# Exploring a minibinder for a phage ATPase

The target is an ATPase-containing protein from Cellulophaga phage phiST.

Target sequence: MKMERIMQKSQNNNKVIFLLGEICSGKDTYANNNFTNGEIVVSIGDIVRKISNKKQRISNKDLDQTIIKECKKIYESLQNKTIVFVGIRQEIVYLELAKDFEDKQSIILTASSKVLKDRYESRGDEKDKNLTYEQAHNIDLQLGLFNLIHLVLREERLLTVIKTD

Starting binder: GETTVIIDKDKPSAKNLGEAIETLAQILKNMLSEDMKYFVNNASSETRKELDKLFKQLIDYAKSGNPKKAFKALKKLLELIDKILKS

Predicted complex (target, then binder):
């Protein structure tokens, strides 16, 4: 058993795509339109909501670790797949997942703040119900989205940015 | 419409360099807006003035088609942001 695991693989041979962006930048639409050929698309927002429904109180550190564990479960038994993580907001989650992949790509979706706000206010999504755009934007920043985008902008040689406006 | 902007920092394309730099500047400015307050309130007055100056320079050089100066301004901007994040 242990010998067979060592002989089969010592390193993850899947590809990862990190689809990043602010609220209402179009991440879900982009993913639906562009990852239709067998890619494993993972919504971080869905994972967070599932965790929140199961636990009444969770620290931000424990939330980050739970997200990391759930994501790793998805790909630890996969080979030769492309995994697309949609909507990571936390630098530590990105870093811990990126470590497992040699073949990795980040895609940043963006639009002007005015367009993002207009989209947010017009979409009427149930999950947006008691939050202004500014409050939702602040939650992303508190989770570390700015630190994550800044890290990607500084560290990655090849940047892919999608303007959705 | 979606517009794809690809930026190779080692070999920036002259065709879209101005658009690429303007797009990056907009991303950074979106995330440092006055509405957020967190980074603005934690930065000194001098640092906030330098931030505004670098954003203006980046956008101006990108719009004028001066990619070497735009890329240099971008590097200075990212370094200043790193300093703020570490403080």
């Amino acid at each position: 058993m242990k010998m067979e695991r060592i002989m089969q693989k010592s390193q993850n041979n899947n590809k990862v795509i990190f689809l990043l962006g602010e609220i209402c930048s179009g991440k879900d639409t982009y993913a639906n339109n562009n990852f239709t050929n067998g890619e494993i698309v993972v919504s971080i927002g869905d994972i967070v909501r599932k965790i929140s429904n199961k636990k009444q109180r969770i620290s931000n550190k424990d939330l980050d670790q739970t997200i990391i564990k759930e994501c790793k479960k998805i790909y630890e038994s996969l080979q030769n797949k492309t995994i697309v993580f949609v909507g990571i907001r936390q630098e530590i989650v990105y870093l811990e997942l990126a470590k497992d992949f040699e073949d990795k790509q980040s895609i940043i979706l963006t639009a002007s703040s005015k367009v993002l706000k207009d989209r947010y206010e017009s979409r009427g999504d149930e999950k947006d119900k008691n939050l202004t755009y500014e409050q939702a934007h602040n939650i992303d920043l508190q989770l570390g989205l700015f630190n994550l985008i800044h890290l990607v902008l500084r560290e990655e040689r090849l940047l892919t940015v999608i303007k959705t406006d | 419409g979606e517009t794809t902007v690809i930026i190779d920092k080692d070999k920036p394309s002259a065709k879209n360099l101005g658009e690429a730099i303007e797009t990056l500047a907009q991303i950074l400015k979106n995330m440092l807006s006055e509405d957020m307050k967190y980074f603005v309130n934690n930065a000194s007055s001098e640092t906030r003035k330098e931030l505004d100056k670098l954003f203006k320079q980046l956008i101006d050089y990108a719009k004028s088609g001066n990619p070497k100066k735009a890329f240099k301004a971008l590097k200075k901007l990212l370094e200043l942001i790193d300093k703020i994040l570490k403080s």

All structures and binding effects here, however plausible, are computed rather than measured.

## Asn30Lys

In the binder's first helix, Asn30 hydrogen-bonds to target Glu22, Ser113 and the Ala111 backbone. Would Asn30Lys be considered an affinity-maturing change?

Result: No, predicted affinity stays flat, and the starting design remains the template. Lys30 forms a salt bridge with target Glu22, perhaps just offsetting the lost hydrogen bonds.

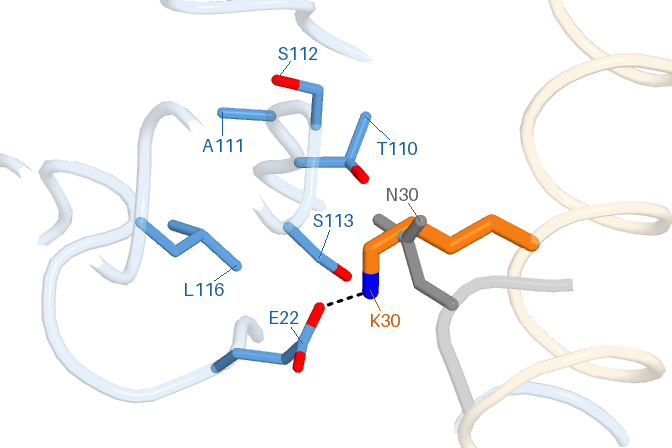
Asn30Lys, with the old side chain gray, the new one orange, and target residues including Glu22 and Ser113 blue. Here and below, any dashes link polar atoms that lie close in one sampled model; the description keeps to bonds found in a majority of the models.

## Lys9Asn

Binder loop residue Lys9 hydrogen-bonds to the backbones of target Leu153, Arg154, Glu156 and Arg157, and rests against Arg157 and Leu159. Would Lys9Asn hurt the binder's grip?

Result: Yes, predicted binding weakens sharply, and the template keeps lysine. No reliable bound arrangement emerges. Short, neutral asparagine probably cannot replace a long side chain that delivers positive charge to several backbone carbonyls.

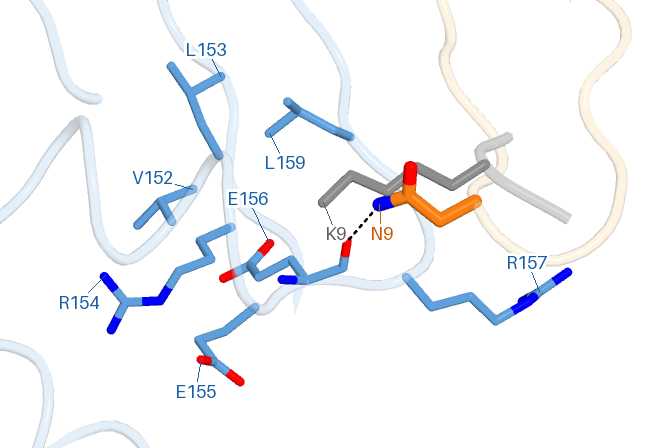
Lys9Asn beside target Leu153, Arg154, Glu156 and Arg157.

## Val5Phe

Val5, in the binder's strand, pairs backbone to backbone with target Val161. Would Val5Phe be preferred over the template for engaging the target?

Result: Yes, it is predicted to bind better and becomes the template. The backbone bond persists and no new contact appears, so the contacts leave the gain unexplained.

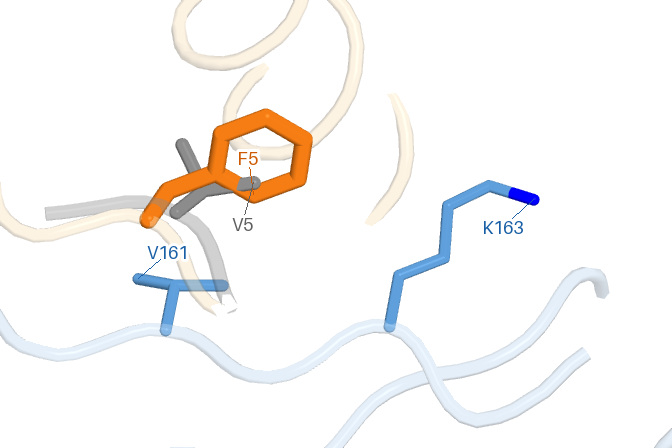
Val5Phe beside target Val161 and Lys163.

## Asp35Pro/Glu79Asp

Binder loop residue Asp35 touches target Leu141, while Glu79, in the binder's fourth helix, has no lasting partner. True or false: relative to the template, Asp35Pro/Glu79Asp would favor binding.

Result: True, as predicted, and both changes carry forward. Pro35 lies against target Asn138 and Leu141, and Asp79 forms a salt bridge with target Arg154. A stiffer loop, the charge pair or both could be responsible.

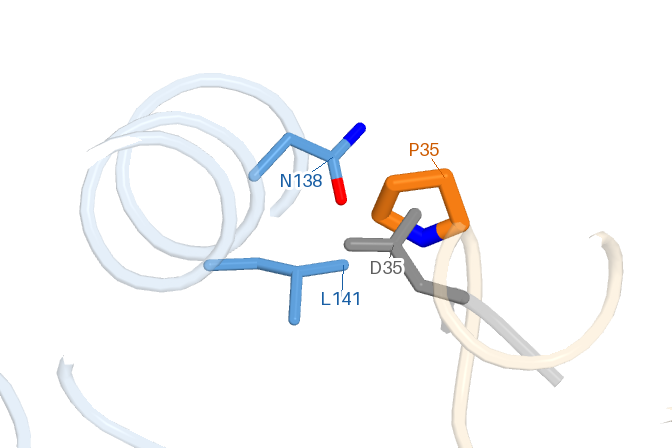
Asp35Pro beside target Asn138 and Leu141.

## Phe5Asn/Lys9Glu

Binder Phe5 pairs with target Val161, and binder Lys9 holds the target backbone around Arg154. Would Phe5Asn/Lys9Glu mature affinity?

Result: No, it severely erodes predicted affinity and is discarded. Asn5 keeps the backbone pairing, but Glu9 only grazes target Arg157. A carboxylate cannot donate hydrogen bonds to carbonyls, a likely cause, though losing phenylalanine may contribute.

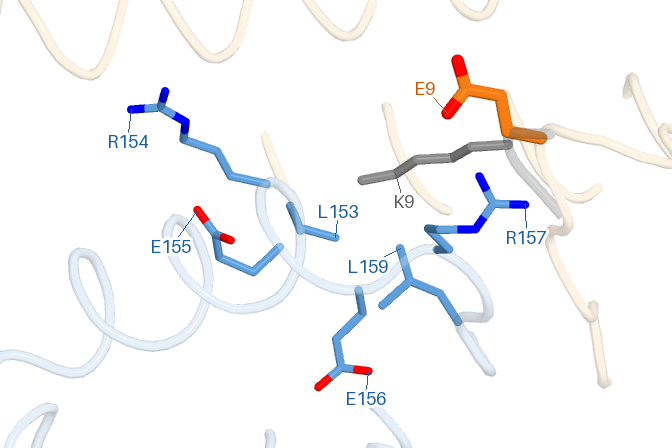
Lys9Glu beside target Leu153, Arg154, Glu156 and Arg157.

## Leu78Arg

In the binder's fourth helix, Leu78 nestles against target Leu153 and Arg154, and its backbone hydrogen-bonds to target His150. Would Leu78Arg hurt the binder's grip?

Result: Yes, modelled binding weakens greatly, so leucine stays. The binder shifts, placing Arg78 against target Phe146, Asn147 and His150 and near Arg154. Lost hydrophobic packing and repulsion between the arginines are plausible causes.

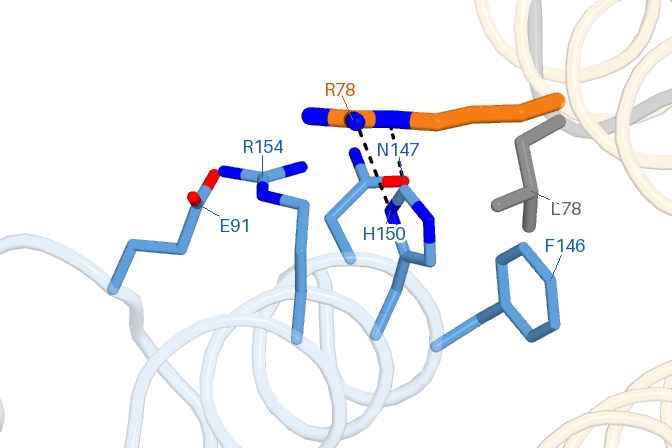
Leu78Arg near target Phe146, His150 and Arg154, with the old binder laid onto the new pose.

## Asp8Pro/Asp79Ser

In the binder's strand, Asp8 forms a salt bridge with target Arg157 and touches Leu158; binder Asp79 pairs with target Arg154. Would Asp8Pro/Asp79Ser be preferred over the template?

Result: No, the template is predicted to bind far better and stays. Both salt bridges vanish, although Pro8 still touches target Leu158. Proline, rigid and lacking an amide hydrogen, may strain the strand, but this mutant cannot separate the two changes.

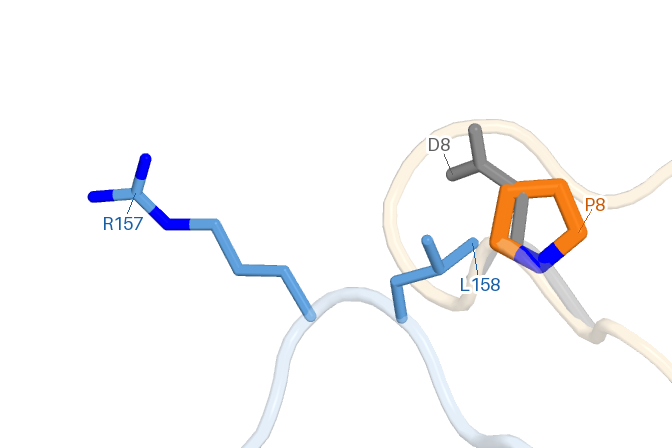
Asp8Pro beside target Arg157 and Leu158.

## Gly1Met

The binder's first residue, Gly1, only brushes target Lys163, Thr164 and Asp165. True or false: Gly1Met would favor binding.

Result: False; predicted binding is unaffected, and the template stands. Met1 makes the same faint contacts, suggesting that this chain end has little to grip.

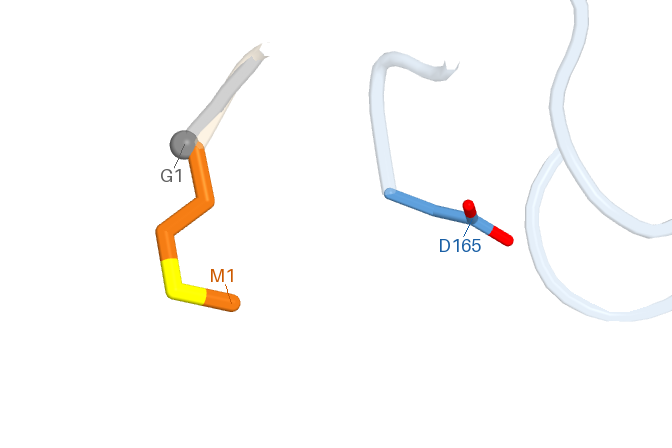
Gly1Met beside target Asp165.

## Glu2Arg/Thr23Met

Just before the binder's strand, Glu2 touches target Ile162. Thr23, in its first helix, grazes target Thr110, Val161 and Lys163. Would Glu2Arg/Thr23Met count as affinity-maturing?

Result: No, predicted affinity drops steeply, and neither change is kept. Arg2 additionally reaches target Tyr30 and Met23 presses on its three neighbors, but binder Asn30 loses its bond to target Ala111. Methionine may crowd the helix, or arginine may be unwelcome near target Lys163.

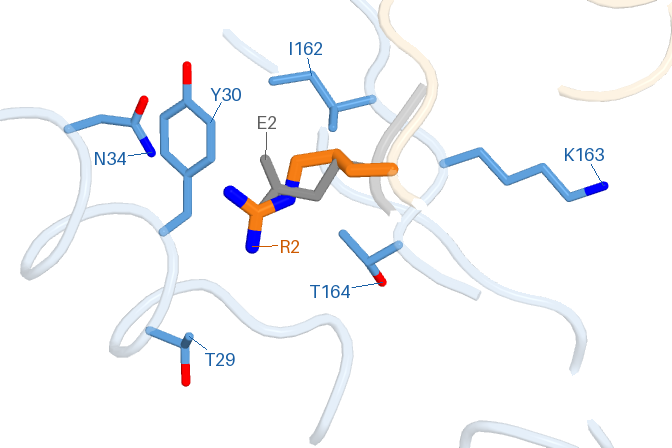
Glu2Arg beside target Tyr30, Ile162 and Lys163.

## Thr3Leu/Ile81Asn

Binder strand residue Thr3 pairs with the backbone of target Lys163, while fourth-helix Ile81 rests on target His150. Would Thr3Leu/Ile81Asn hurt the binder's grip?

Result: Yes, predicted binding is much weaker, and the mutant is dropped. Leu3 keeps the pairing and Asn81 touches target Phe146 and His150, so the contacts offer no clear explanation. Losing a strand-favoring threonine or partly burying a polar amide could be costly.

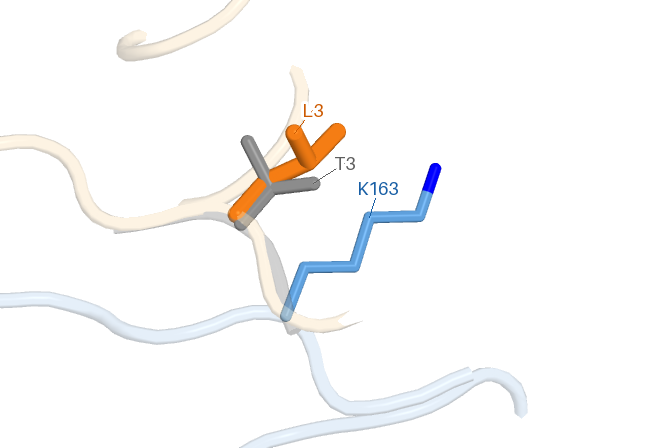
Thr3Leu beside target Lys163.

## Asn30Lys on the current template

The template now carries Phe5, Pro35 and Asp79. Its Asn30 hydrogen-bonds to target Glu22, Ala111, Ser113 and His137. Would Asn30Lys be preferred here?

Result: Yes, it binds better in the prediction and becomes the template. Lys30 forms a salt bridge with target Glu22, this time retaining the Ala111 and Ser113 bonds and reaching Phe146. Binder Pro35 also meets target Phe146. The intervening changes may position the helix to suit lysine.

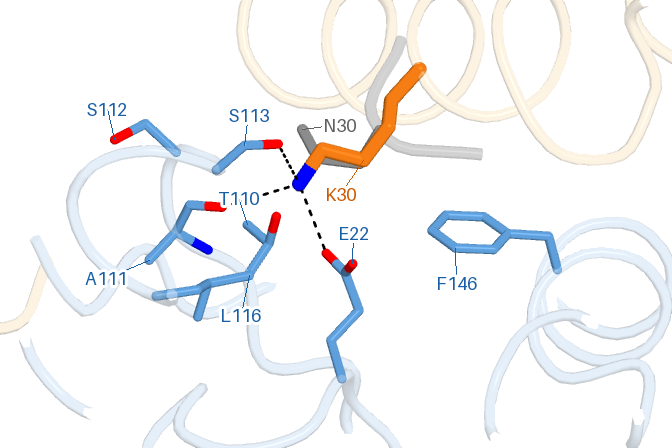
Asn30Lys beside target Glu22, Ala111, Ser113 and Phe146.

## Glu2Pro/Asp79Leu

Binder Glu2 touches target Ile162 and Thr164, and binder Asp79 pairs with target Arg154. True or false: Glu2Pro/Asp79Leu would favor binding.

Result: False; computed binding is about the same, and the template stays. Both new residues make only glancing contact. The lost salt bridge therefore seems dispensable, unless the two changes cancel.

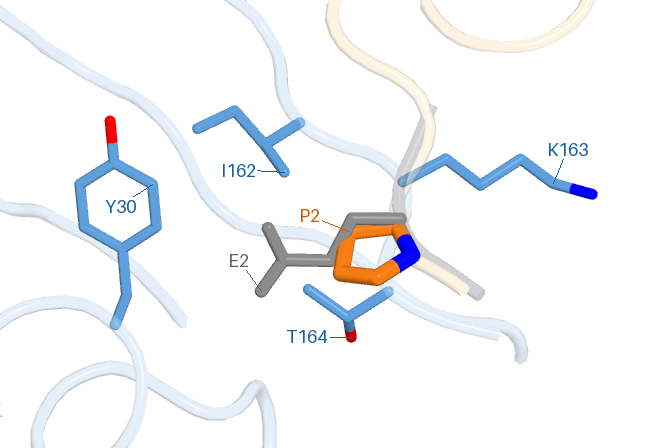
Glu2Pro beside target Ile162, Lys163 and Thr164.

## Asp8Ala

Binder Asp8 still forms its salt bridge with target Arg157 and leans on Leu158. Would Asp8Ala be an affinity-maturing change?

Result: No, predicted affinity stays flat, and aspartate remains. Ala8 hardly reaches either partner, so this salt bridge also looks optional. That points toward proline as the problem in Asp8Pro/Asp79Ser, though losing both bridges together could matter.

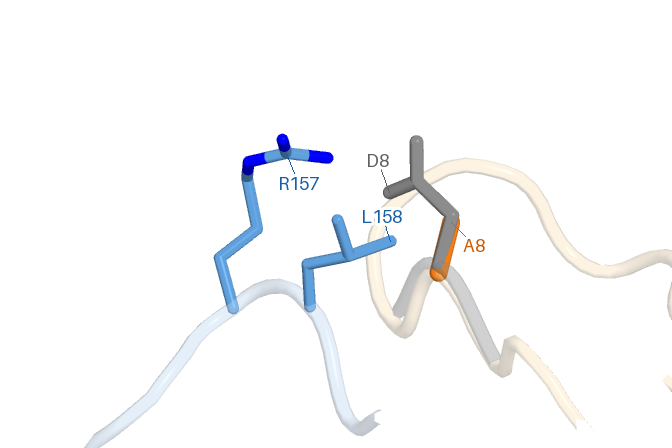
Asp8Ala beside target Arg157 and Leu158.

## Asp10Gln/Met36Phe

Binder loop residue Asp10 lies against target Arg157, and Met36, in the binder's second helix, against target Asn147. Would Asp10Gln/Met36Phe hurt the binder's grip?

Result: No, it improves the predicted grip, and both changes join the template. Gln10 hydrogen-bonds to target Arg157, while Phe36 contacts target Phe146 as well as Asn147. The hydrogen bond, the aromatic packing or both may supply the gain.

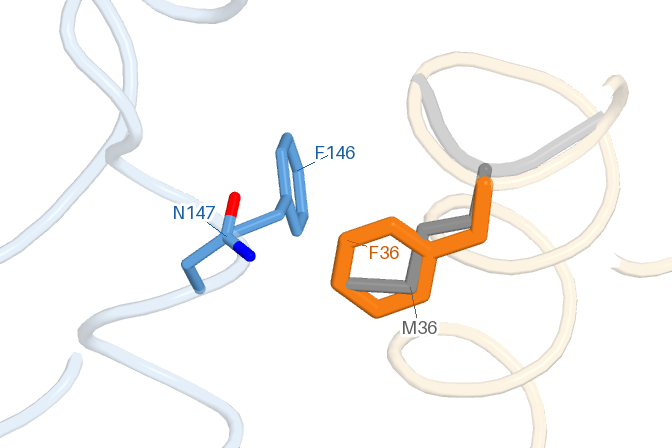
Met36Phe beside target Phe146 and Asn147.

## Glu2Pro

Near the binder's amino terminus, Glu2 rests on target Ile162. Would Glu2Pro alone be preferred over the template?

Result: No; neither is predicted to bind better, so glutamate stays. Pro2 merely skims target Ile162, Lys163 and Thr164, suggesting that glutamate's contact is worth little.

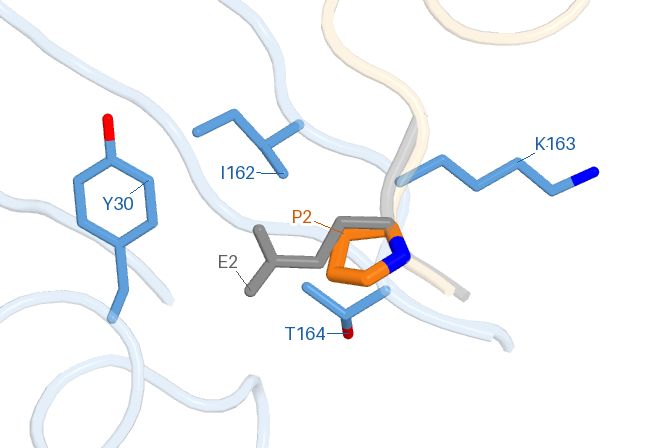
Glu2Pro beside target Tyr30, Ile162, Lys163 and Thr164.

## Ile6Met

Ile6, in the binder's strand, sits against target Leu158. True or false: Ile6Met would favor binding.

Result: False; binding is expected to hold steady, and the template is unchanged. Met6 only brushes target Leu159 and Thr160. The strand may rely more on backbone pairing than on this side chain.

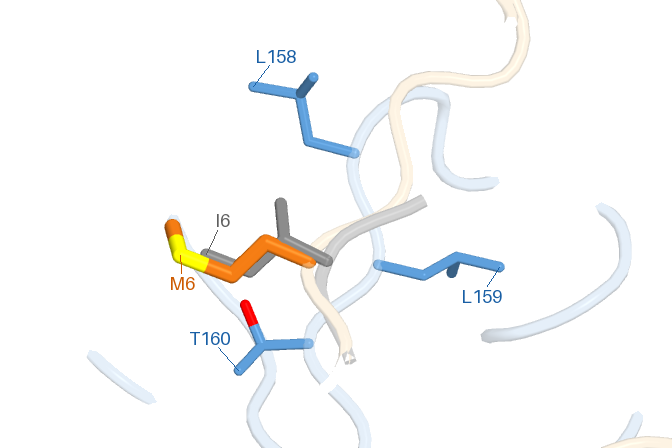
Ile6Met beside target Leu158, Leu159 and Thr160.

## Phe36Gln/Leu85Phe

Binder Phe36 contacts target Phe146 and Asn147, while fourth-helix Leu85 grazes target Asn147 and His150. Would Phe36Gln/Leu85Phe mature affinity?

Result: No, it erodes predicted affinity and is not kept. Phe85 settles against target Asn147 and His150, but Gln36 only skims target Leu141 and Gln142, and binder Pro35 loses its packing. Uncovering target Phe146 is a plausible cause, though the bulkier Phe85 may share the blame.

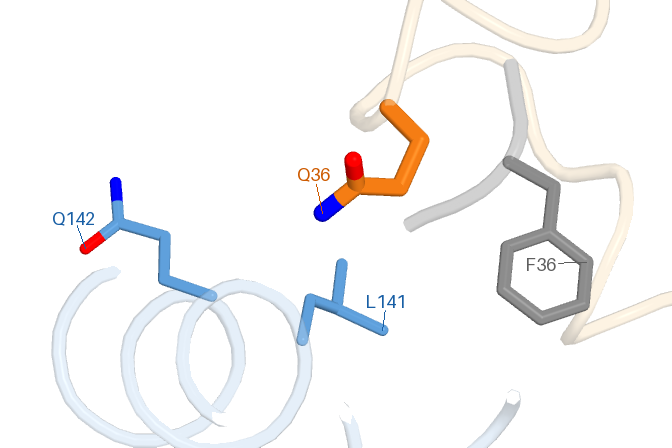
Phe36Gln near target Leu141 and Gln142, with the old binder laid onto the new pose.

## What this target wants from a binder

The best design carries Val5Phe/Asp10Gln/Asn30Lys/Asp35Pro/Met36Phe/Glu79Asp and is predicted to bind far better than the start.

Final binder: GETTFIIDKQKPSAKNLGEAIETLAQILKKMLSEPFKYFVNNASSETRKELDKLFKQLIDYAKSGNPKKAFKALKKLLDLIDKILKS

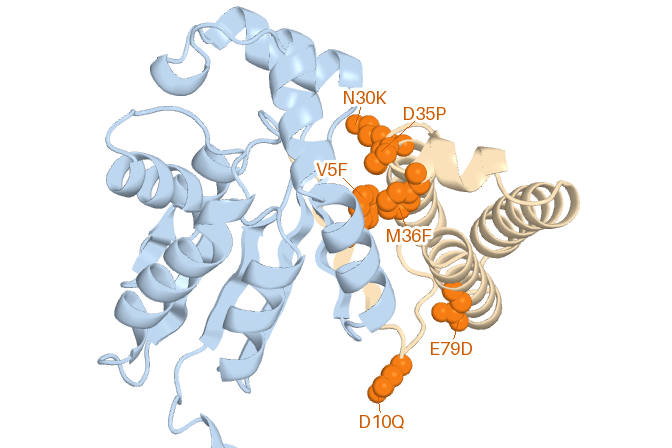
The final complex, with the target pale blue, the binder pale orange and the changed side chains as orange spheres.

The predictions favor a binder strand whose positions 3, 5 and 7 pair with target Lys163, Val161 and Leu159, with phenylalanine at 5. Just beyond it, they favor a long, positive Lys9 to hold the target backbone.

They also favor hydrophobic binder Leu78 against target Leu153 and, in the right background, binder Lys30 opposite target Glu22. Nonpolar Pro35 and Phe36 over target Phe146 and polar Gln10 beside target Arg157 appear suitable, though each arrives with a second change.

Binder positions 1 and 6 tolerate methionine, and the salt bridges from 8 and 79 seem individually expendable. The predictions argue against short or acidic residues at binder position 9, arginine at 78 and, less certainly, proline at 8 or polar side chains at 36 and 81.